The target is a lytic transglycosylase domain-containing protein from Yersinia, or possibly one domain of it.

Target sequence: MPEIILEAIIINESGGKPDARNINKNGSHDYGLMQINTINIDPLKSQGIIKNKQALMQPCTNIEAGAYLLSQKFKKHGYSWRAVGAYHSETAHYRDKYASKIMKIVNSGPDFAQRNASLLRSTPTY

The starting binder, a 65-residue minibinder: MKSEFIREIRERARRGPDDEDLLVMARMIREQLSSSSDDDLTPDEREELEDFYSFAVLLYRRRNR

A model of the two together, with the target as the first chain:
């Protein structure tokens, strides 16, 4: 798992705030550091990554869940910016816009990597 | 149309980020893009290859610095 990509997604999604929470137009919620959407709860439970949705408010569990979801995109699209964008949306316009945002953060320098290093120590390798 | 080449690149990209595989894939893509005319690759195929190239270079640089 490219940890630099996880770090950039965390910054973009929550600014590193483990209690971040959003409500989408369709009534679904985004939870925690990686803003994991309600639609992913059943797949994540199936994989044994979470026991319930409340687990997504735990920082290390949220990152583990997000890393799993991102790994599925790398399996589908290959290691690519398209896969990174697909974390957000499979729709080409929104996918490519998201990938550009993450690319910009990755190019911002090493300081954010050190700030987030402790959060990534417990991330499983996929 | 270069369907076999693009399928090979996709397969390499899915195998993950071994440094040797990243360099091999990046070289394969660079050679294809520098030798191809517009008739050999669609705009979408070219964009996909450029994506794999730029991401492979990023991963290689980050792991070797």
């Amino acid at each position: 798992m490219p940890e630099i990509i996880l770090e950039a997604i965390i910054i973009n999604e929550s600014g590193g705030k483990p209690d971040a929470r959003n409500i989408n137009k369709n009534g679904s919620h985004d939870y925690g550091l990686m803003q994991i959407n309600t639609i992913n709860i059943d797949p994540l439970k199936s994989q044994g990554i979470i026991k319930n949705k409340q687990a997504l408010m735990q920082p290390c569990t949220n990152i583990e869940a997000g890393a799993y979801l991102l790994s599925q995109k790398f399996k589908k699209h290959g290691y690519s910016w398209r896969a990174v964008g697909a974390y957000h949306s499979e729709t080409a316009h929104y996918r490519d816009k998201y990938a550009s945002k993450i690319m910009k953060i990755v190019n911002s320098g090493p300081d954010f990597a050190q700030r987030n290093a402790s959060l990534l120590r417990s991330t499983p390798t996929y | 149309m270069k369907s076999e080449f693009i399928r090979e690149i996709r397969e390499r990209a899915r195998r993950g980020p071994d440094d040797e595989d990243l360099l091999v894939m990046a070289r394969m893509i660079r050679e294809q893009l520098s030798s191809s005319s517009d008739d050999d690759l669609t705009p979408d195929e070219r964009e996909e290859l450029e994506d794999f190239y730029s991401f492979a270079v990023l991963l290689y640089r980050r792991r070797n610095r």

The site centers on the target's G78, Y79 and S80 loop and the helices around it. The binder meets it with helix 1, the following loop and helix 3. Every structure and binding effect here is computed, not measured. Each candidate adds mutations to the baseline, the best binder so far, and is compared with it.

## Candidate 1

Q: Up, down, or flat: how does R14->A/F55->L/L59->F affect predicted binding?

A: Sharply down, with no reliable pose. Binder R14 hydrogen-bonds to the target's K75 and K76 backbone, which alanine's side chain cannot do. F55 nestles among target I5, F74, Y79, S80, W81 and V84, and L59 meets target P2 and Y79. Shrinking one while enlarging the other may spoil the fit.

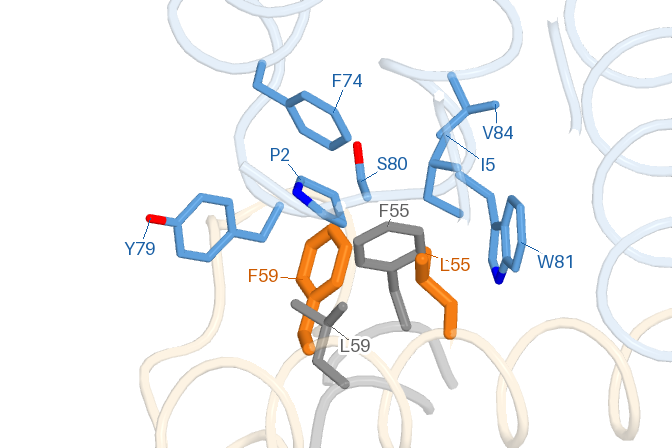
F55->L/L59->F near target P2, Y79 and W81, with old side chains gray, new ones orange and target residues blue. The close-ups each come from a single predicted structure, whose polar contacts are dashed; the description keeps to bonds found in a majority of the models.

## Candidate 2

Q: True or false: R14->Y/S54->A/L59->F would boost predicted affinity.

A: False; it falls steeply, and docking becomes uncertain. Binder S54 only grazes target W81, so likelier causes are losing arginine's backbone hydrogen bonds or crowding target P2 and Y79 with phenylalanine.

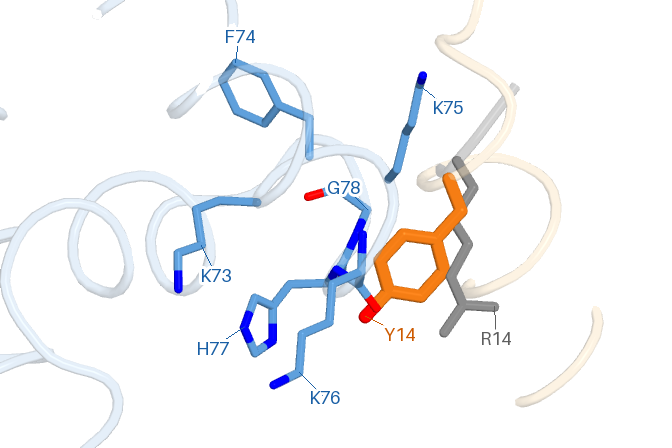
R14->Y overlaid on the baseline pose, beside target K75 and K76.

## Candidate 3

Q: Does the F52->Y/R62->S/R65->A variant hold the target more tightly?

A: Seemingly yes, by prediction, and it becomes the baseline. Binder F52 lay against target G78 and S80; tyrosine keeps the S80 contact and, now bearing a hydroxyl, hydrogen-bonds to the target's H77 backbone. Binder S62 rests on target I4, which arginine merely brushed, while position 65 makes no lasting contact. The credit cannot be divided.

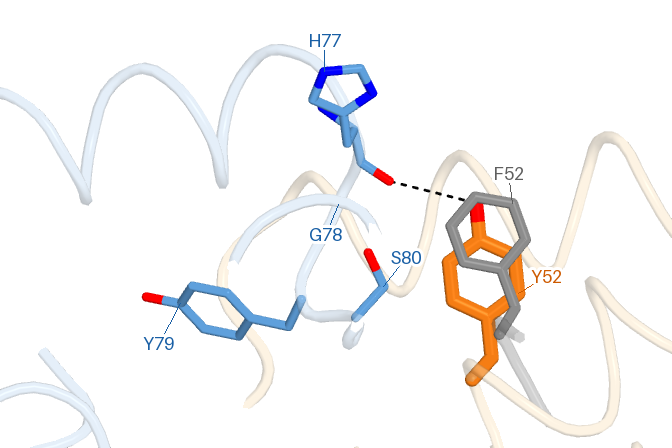
F52->Y beside target H77, G78 and S80.

## Candidate 4

Q: Tell me whether D51->A/L58->F affects binding.

A: It seems to: predicted binding weakens greatly, leaving no dependable pose. Binder D51 hydrogen-bonds to the backbone of target W81 and R82, at a helix start where a carboxylate suits exposed NH groups. Alanine cannot substitute, and phenylalanine may overfill binder L58's space against target W81 and V106.

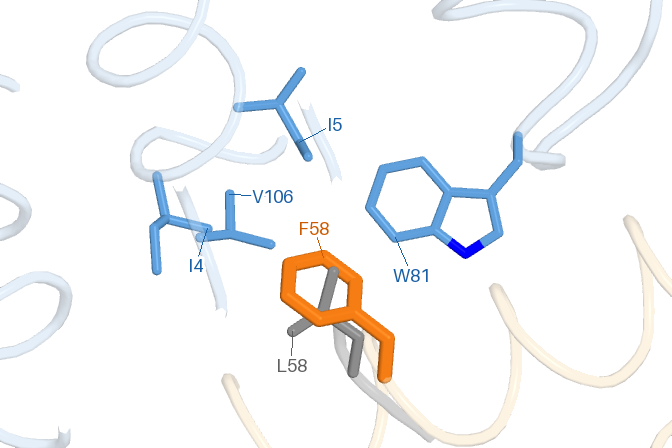
L58->F near target W81 and V106.

## Candidate 5

Q: What happens to predicted binding with D51->E/Y52->T?

A: It probably deteriorates badly; the model cannot place the binder with confidence. Glutamate keeps the charge but may overshoot the target's W81 and R82 backbone. Threonine is probably too short to reach target H77 as tyrosine does.

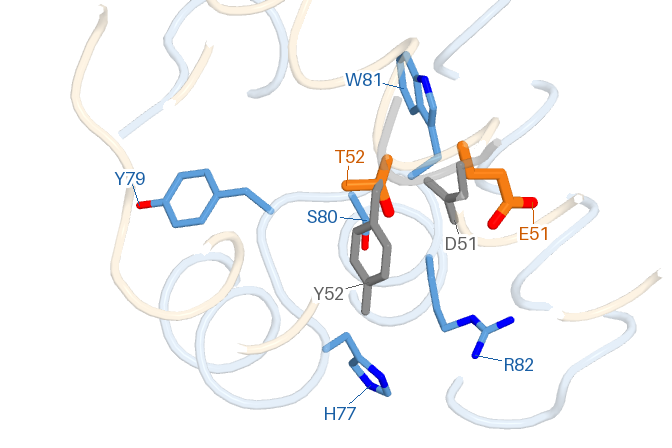
D51->E/Y52->T near target H77, W81 and R82.

## Candidate 6

Q: Evaluate A13->V/Y52->L/A65->Y: better binder, worse binder, or equivalent?

A: Much worse, as predicted, with no clear docking. Binder A13 sits against target G78 and makes a backbone-to-backbone hydrogen bond with target Y79, a close approach that branched valine could obstruct. Leucine at 52 also gives up tyrosine's ring and hydroxyl.

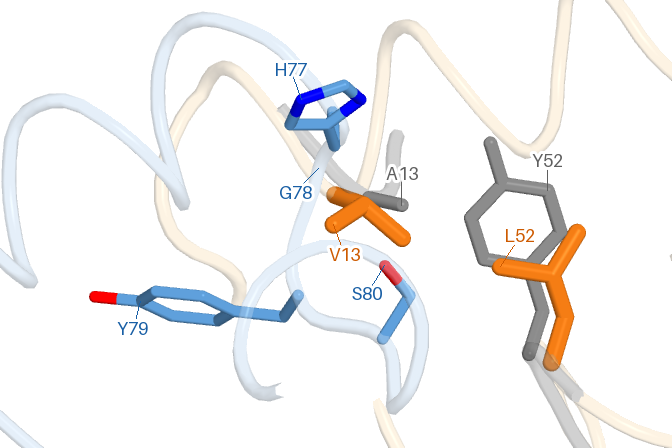
A13->V/Y52->L overlaid on the baseline pose, beside target H77 through S80.

## Candidate 7

Q: Up, down, or flat: where does F55->S/S62->I/A65->T send predicted binding?

A: Far down, and the pose is unresolved. Small, polar serine would vacate the largely hydrophobic target pocket that binder F55 fills. That is the likeliest cause, though isoleucine at 62 might also crowd target I4.

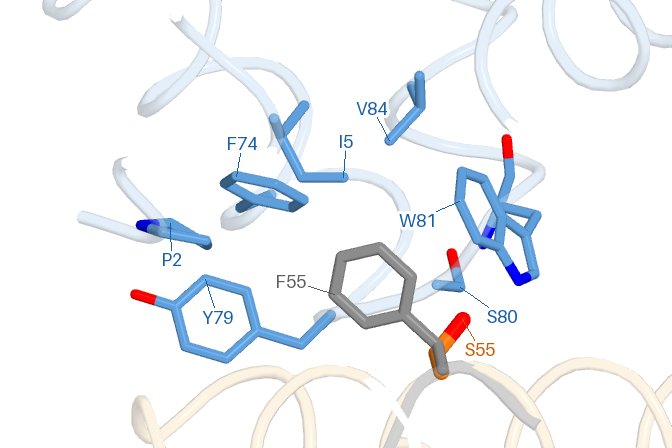
F55->S overlaid on the baseline pose, among target I5, F74, Y79 and W81.

## Candidate 8

Q: True or false: Y52->N/F55->R/A65->S would raise predicted affinity.

A: False; it drops heavily, and no convincing complex forms. Arginine would put a charge among target I5, F74 and V84, where burying it should be costly. Asparagine at 52 lacks the ring that covered target S80.

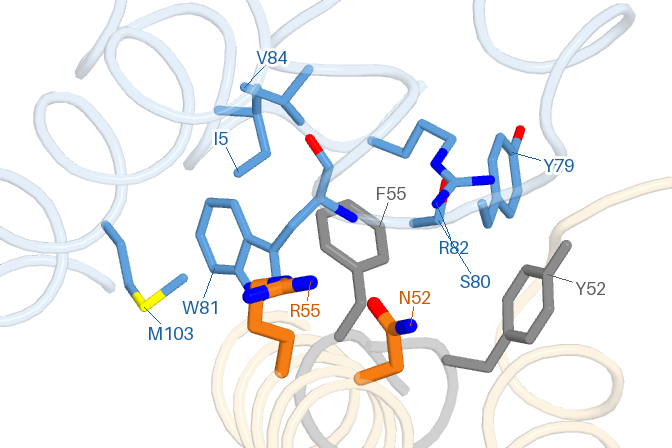
Y52->N/F55->R overlaid on the baseline pose, near target I5, S80 and V84.

## Candidate 9

Q: Does the Q32->L/D44->E variant grip more tightly?

A: Seemingly yes: predicted binding improves, and both mutations join the baseline. Neither position, in binder helices 2 and 3, steadily touches the target before or after. Binder R14 even loses its hydrogen bond to target K76 and now rests on target G78. Contacts do not explain the gain, though both new residues generally favor helices and might steady the fold.

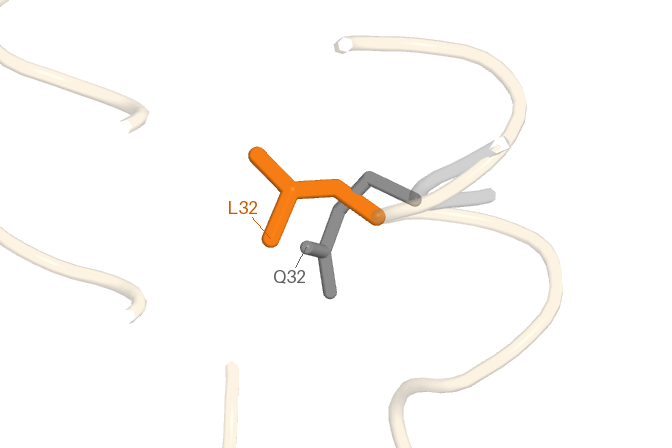
Q32->L, with no target residue close enough to draw.

## Candidate 10

Q: Tell me whether R14->E/D51->E/L59->F changes binding.

A: It seems to: predicted binding collapses, along with confidence in the pose. Glutamate at 14 reverses the charge beside target G78, near backbone carbonyls. D51->E and L59->F, which could disturb contacts with target W81 and Y79 respectively, have both appeared in earlier losses, though never alone.

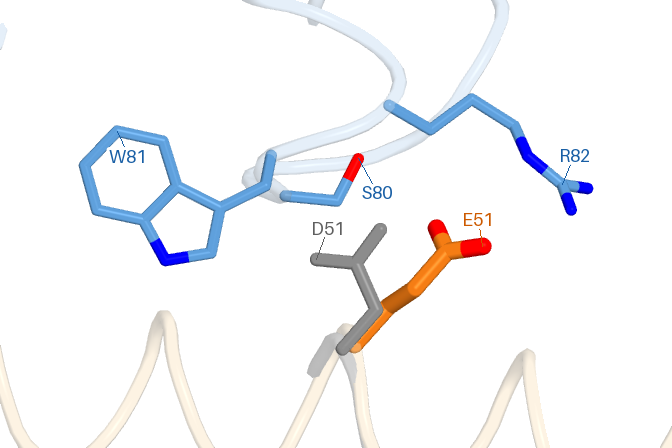
D51->E overlaid on the baseline pose, beside target S80, W81 and R82.

## Candidate 11

Q: What happens to predicted binding with G16->P/L58->M?

A: It probably stays level, so the baseline stands. Proline in the binder's loop leans on target Y79, which glycine hardly reached. Flexible methionine keeps target W81 and V106 and adds I5. Possibly offsetting this, binder A13 and L59 lose their packing on target G78 and Y79 respectively, and binder Y52 loses its hydrogen bond.

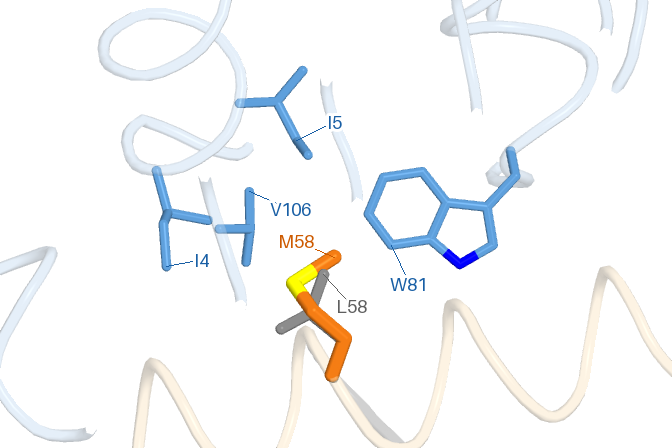
L58->M near target I5, W81 and V106.

## Candidate 12

Q: Evaluate P17->L/S54->V: better, worse, or equivalent?

A: Far worse by prediction, without a trustworthy pose. Binder P17 rests on target Y79 and probably stiffens its own loop, as leucine would not. In this baseline, binder S54 hydrogen-bonds to target W81, which valine's side chain cannot do.

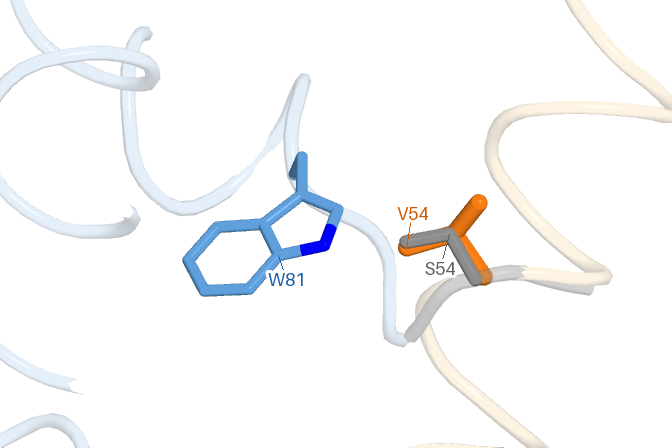
S54->V overlaid on the baseline pose, beside target W81.

## Candidate 13

Q: Up, down, or flat: what does R14->K/M25->K do to predicted binding?

A: Steeply down. Where arginine rested on target G78, lysine only skims that residue and its neighbors, and binder A13 loses its G78 packing too. Binder position 25 has no lasting target contact either way, but a charge there might unsettle the binder's fold.

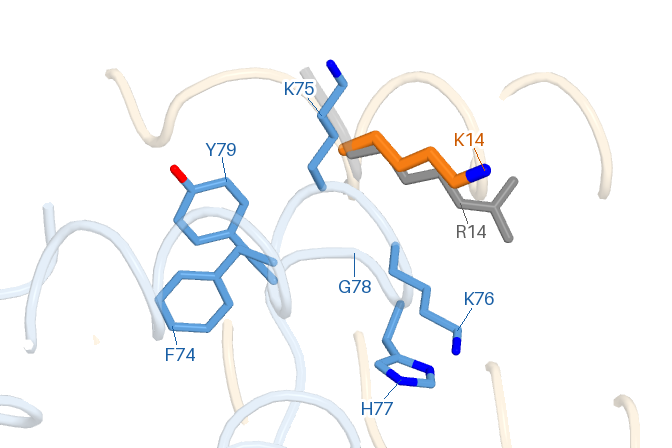
R14->K near target K75, K76 and G78.

## Candidate 14

Q: True or false: L32->Q/S62->R would increase predicted affinity.

A: False; it goes down when these two starting residues return. Arginine at 62 touches target I4 as serine did, and position 32 stays clear of the target, but binder L59 loses contact with target Y79. At least one of L32 and S62 therefore appears useful.

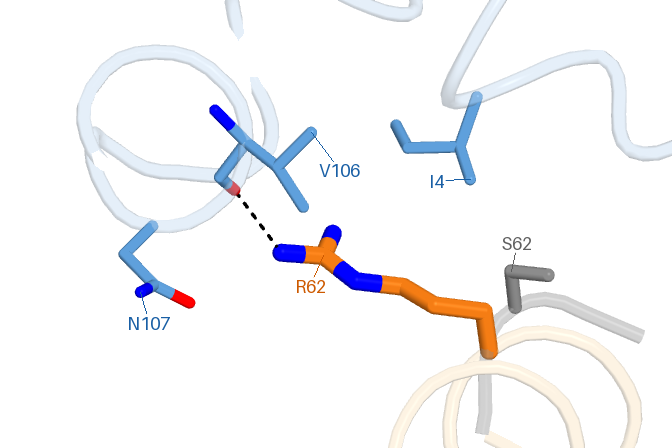
S62->R near target I4, V106 and N107.

## Candidate 15

Q: Does the R14->W/Y52->L/S62->I variant hold on more firmly?

A: Seemingly not; its predicted grip loosens drastically, and its placement is uncertain. Tryptophan may be too bulky beside target G78, leucine cannot hydrogen-bond to target H77, and isoleucine may fit poorly against target I4.

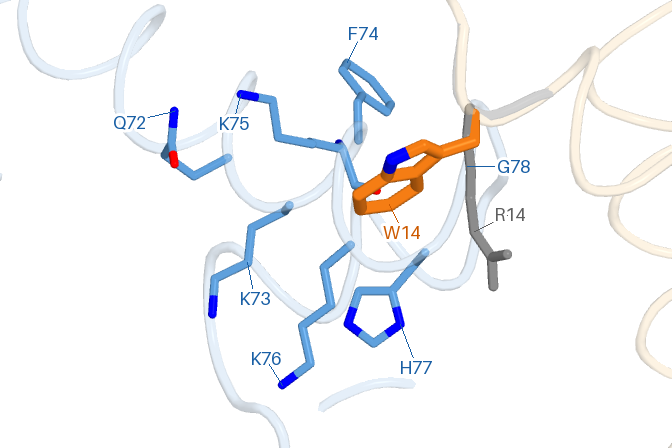
R14->W overlaid on the baseline pose, near target K75, K76 and G78.

## Candidate 16

Q: Tell me whether R14->K/D21->N alters binding.

A: It doesn't appear to in the prediction, and the baseline stays. Lysine rests on target G78 as arginine did, and binder position 21 remains off the interface. Binder A13's packing on target G78 and Y52's hydrogen bond to target H77 disappear at little apparent cost. Lysine thus looks tolerable, pointing to M25->K as the likelier problem in candidate 13.

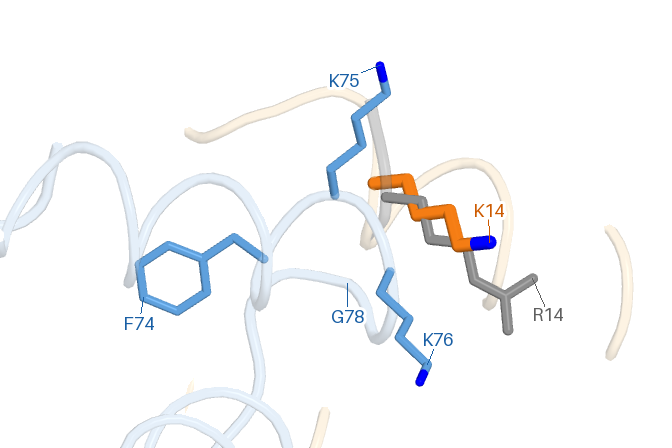
R14->K near target K75 and G78, with the old binder overlaid on the new pose.

## What the target wants

The best design is candidate 9, carrying Q32->L/D44->E/F52->Y/R62->S/R65->A. It has a confidently modelled interface and is predicted to bind far better than the start.

Final sequence: MKSEFIREIRERARRGPDDEDLLVMARMIRELLSSSSDDDLTPEEREELEDYYSFAVLLYRSRNA

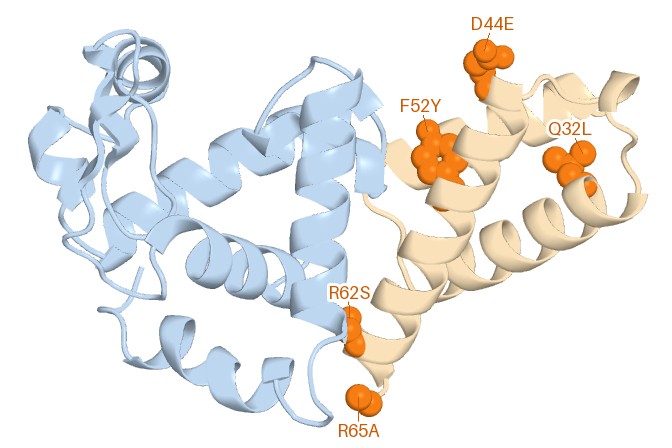
The final complex, with the target pale blue, the binder pale orange and side chains changed from the start as orange spheres.

The predictions favor a binder whose helix 3 sets F55 in the target's hydrophobic pocket, flanked by L59 and by leucine or methionine at 58. They favor the short carboxylate of D51 at the target's W81 and R82 backbone, tyrosine at 52 and serine at 54 and 62. Against the target's G78 and Y79, they favor small A13, rigid P17 and a long, positive side chain at 14. Away from the interface, L32 and E44 accompany a gain.

Because mutations always come in groups, these preferences are inferences. The predictions argue against smaller or charged residues at binder position 55, phenylalanine at 58 or 59, nonaromatic residues at 52, any replacement tried for D51, and lysine at 25.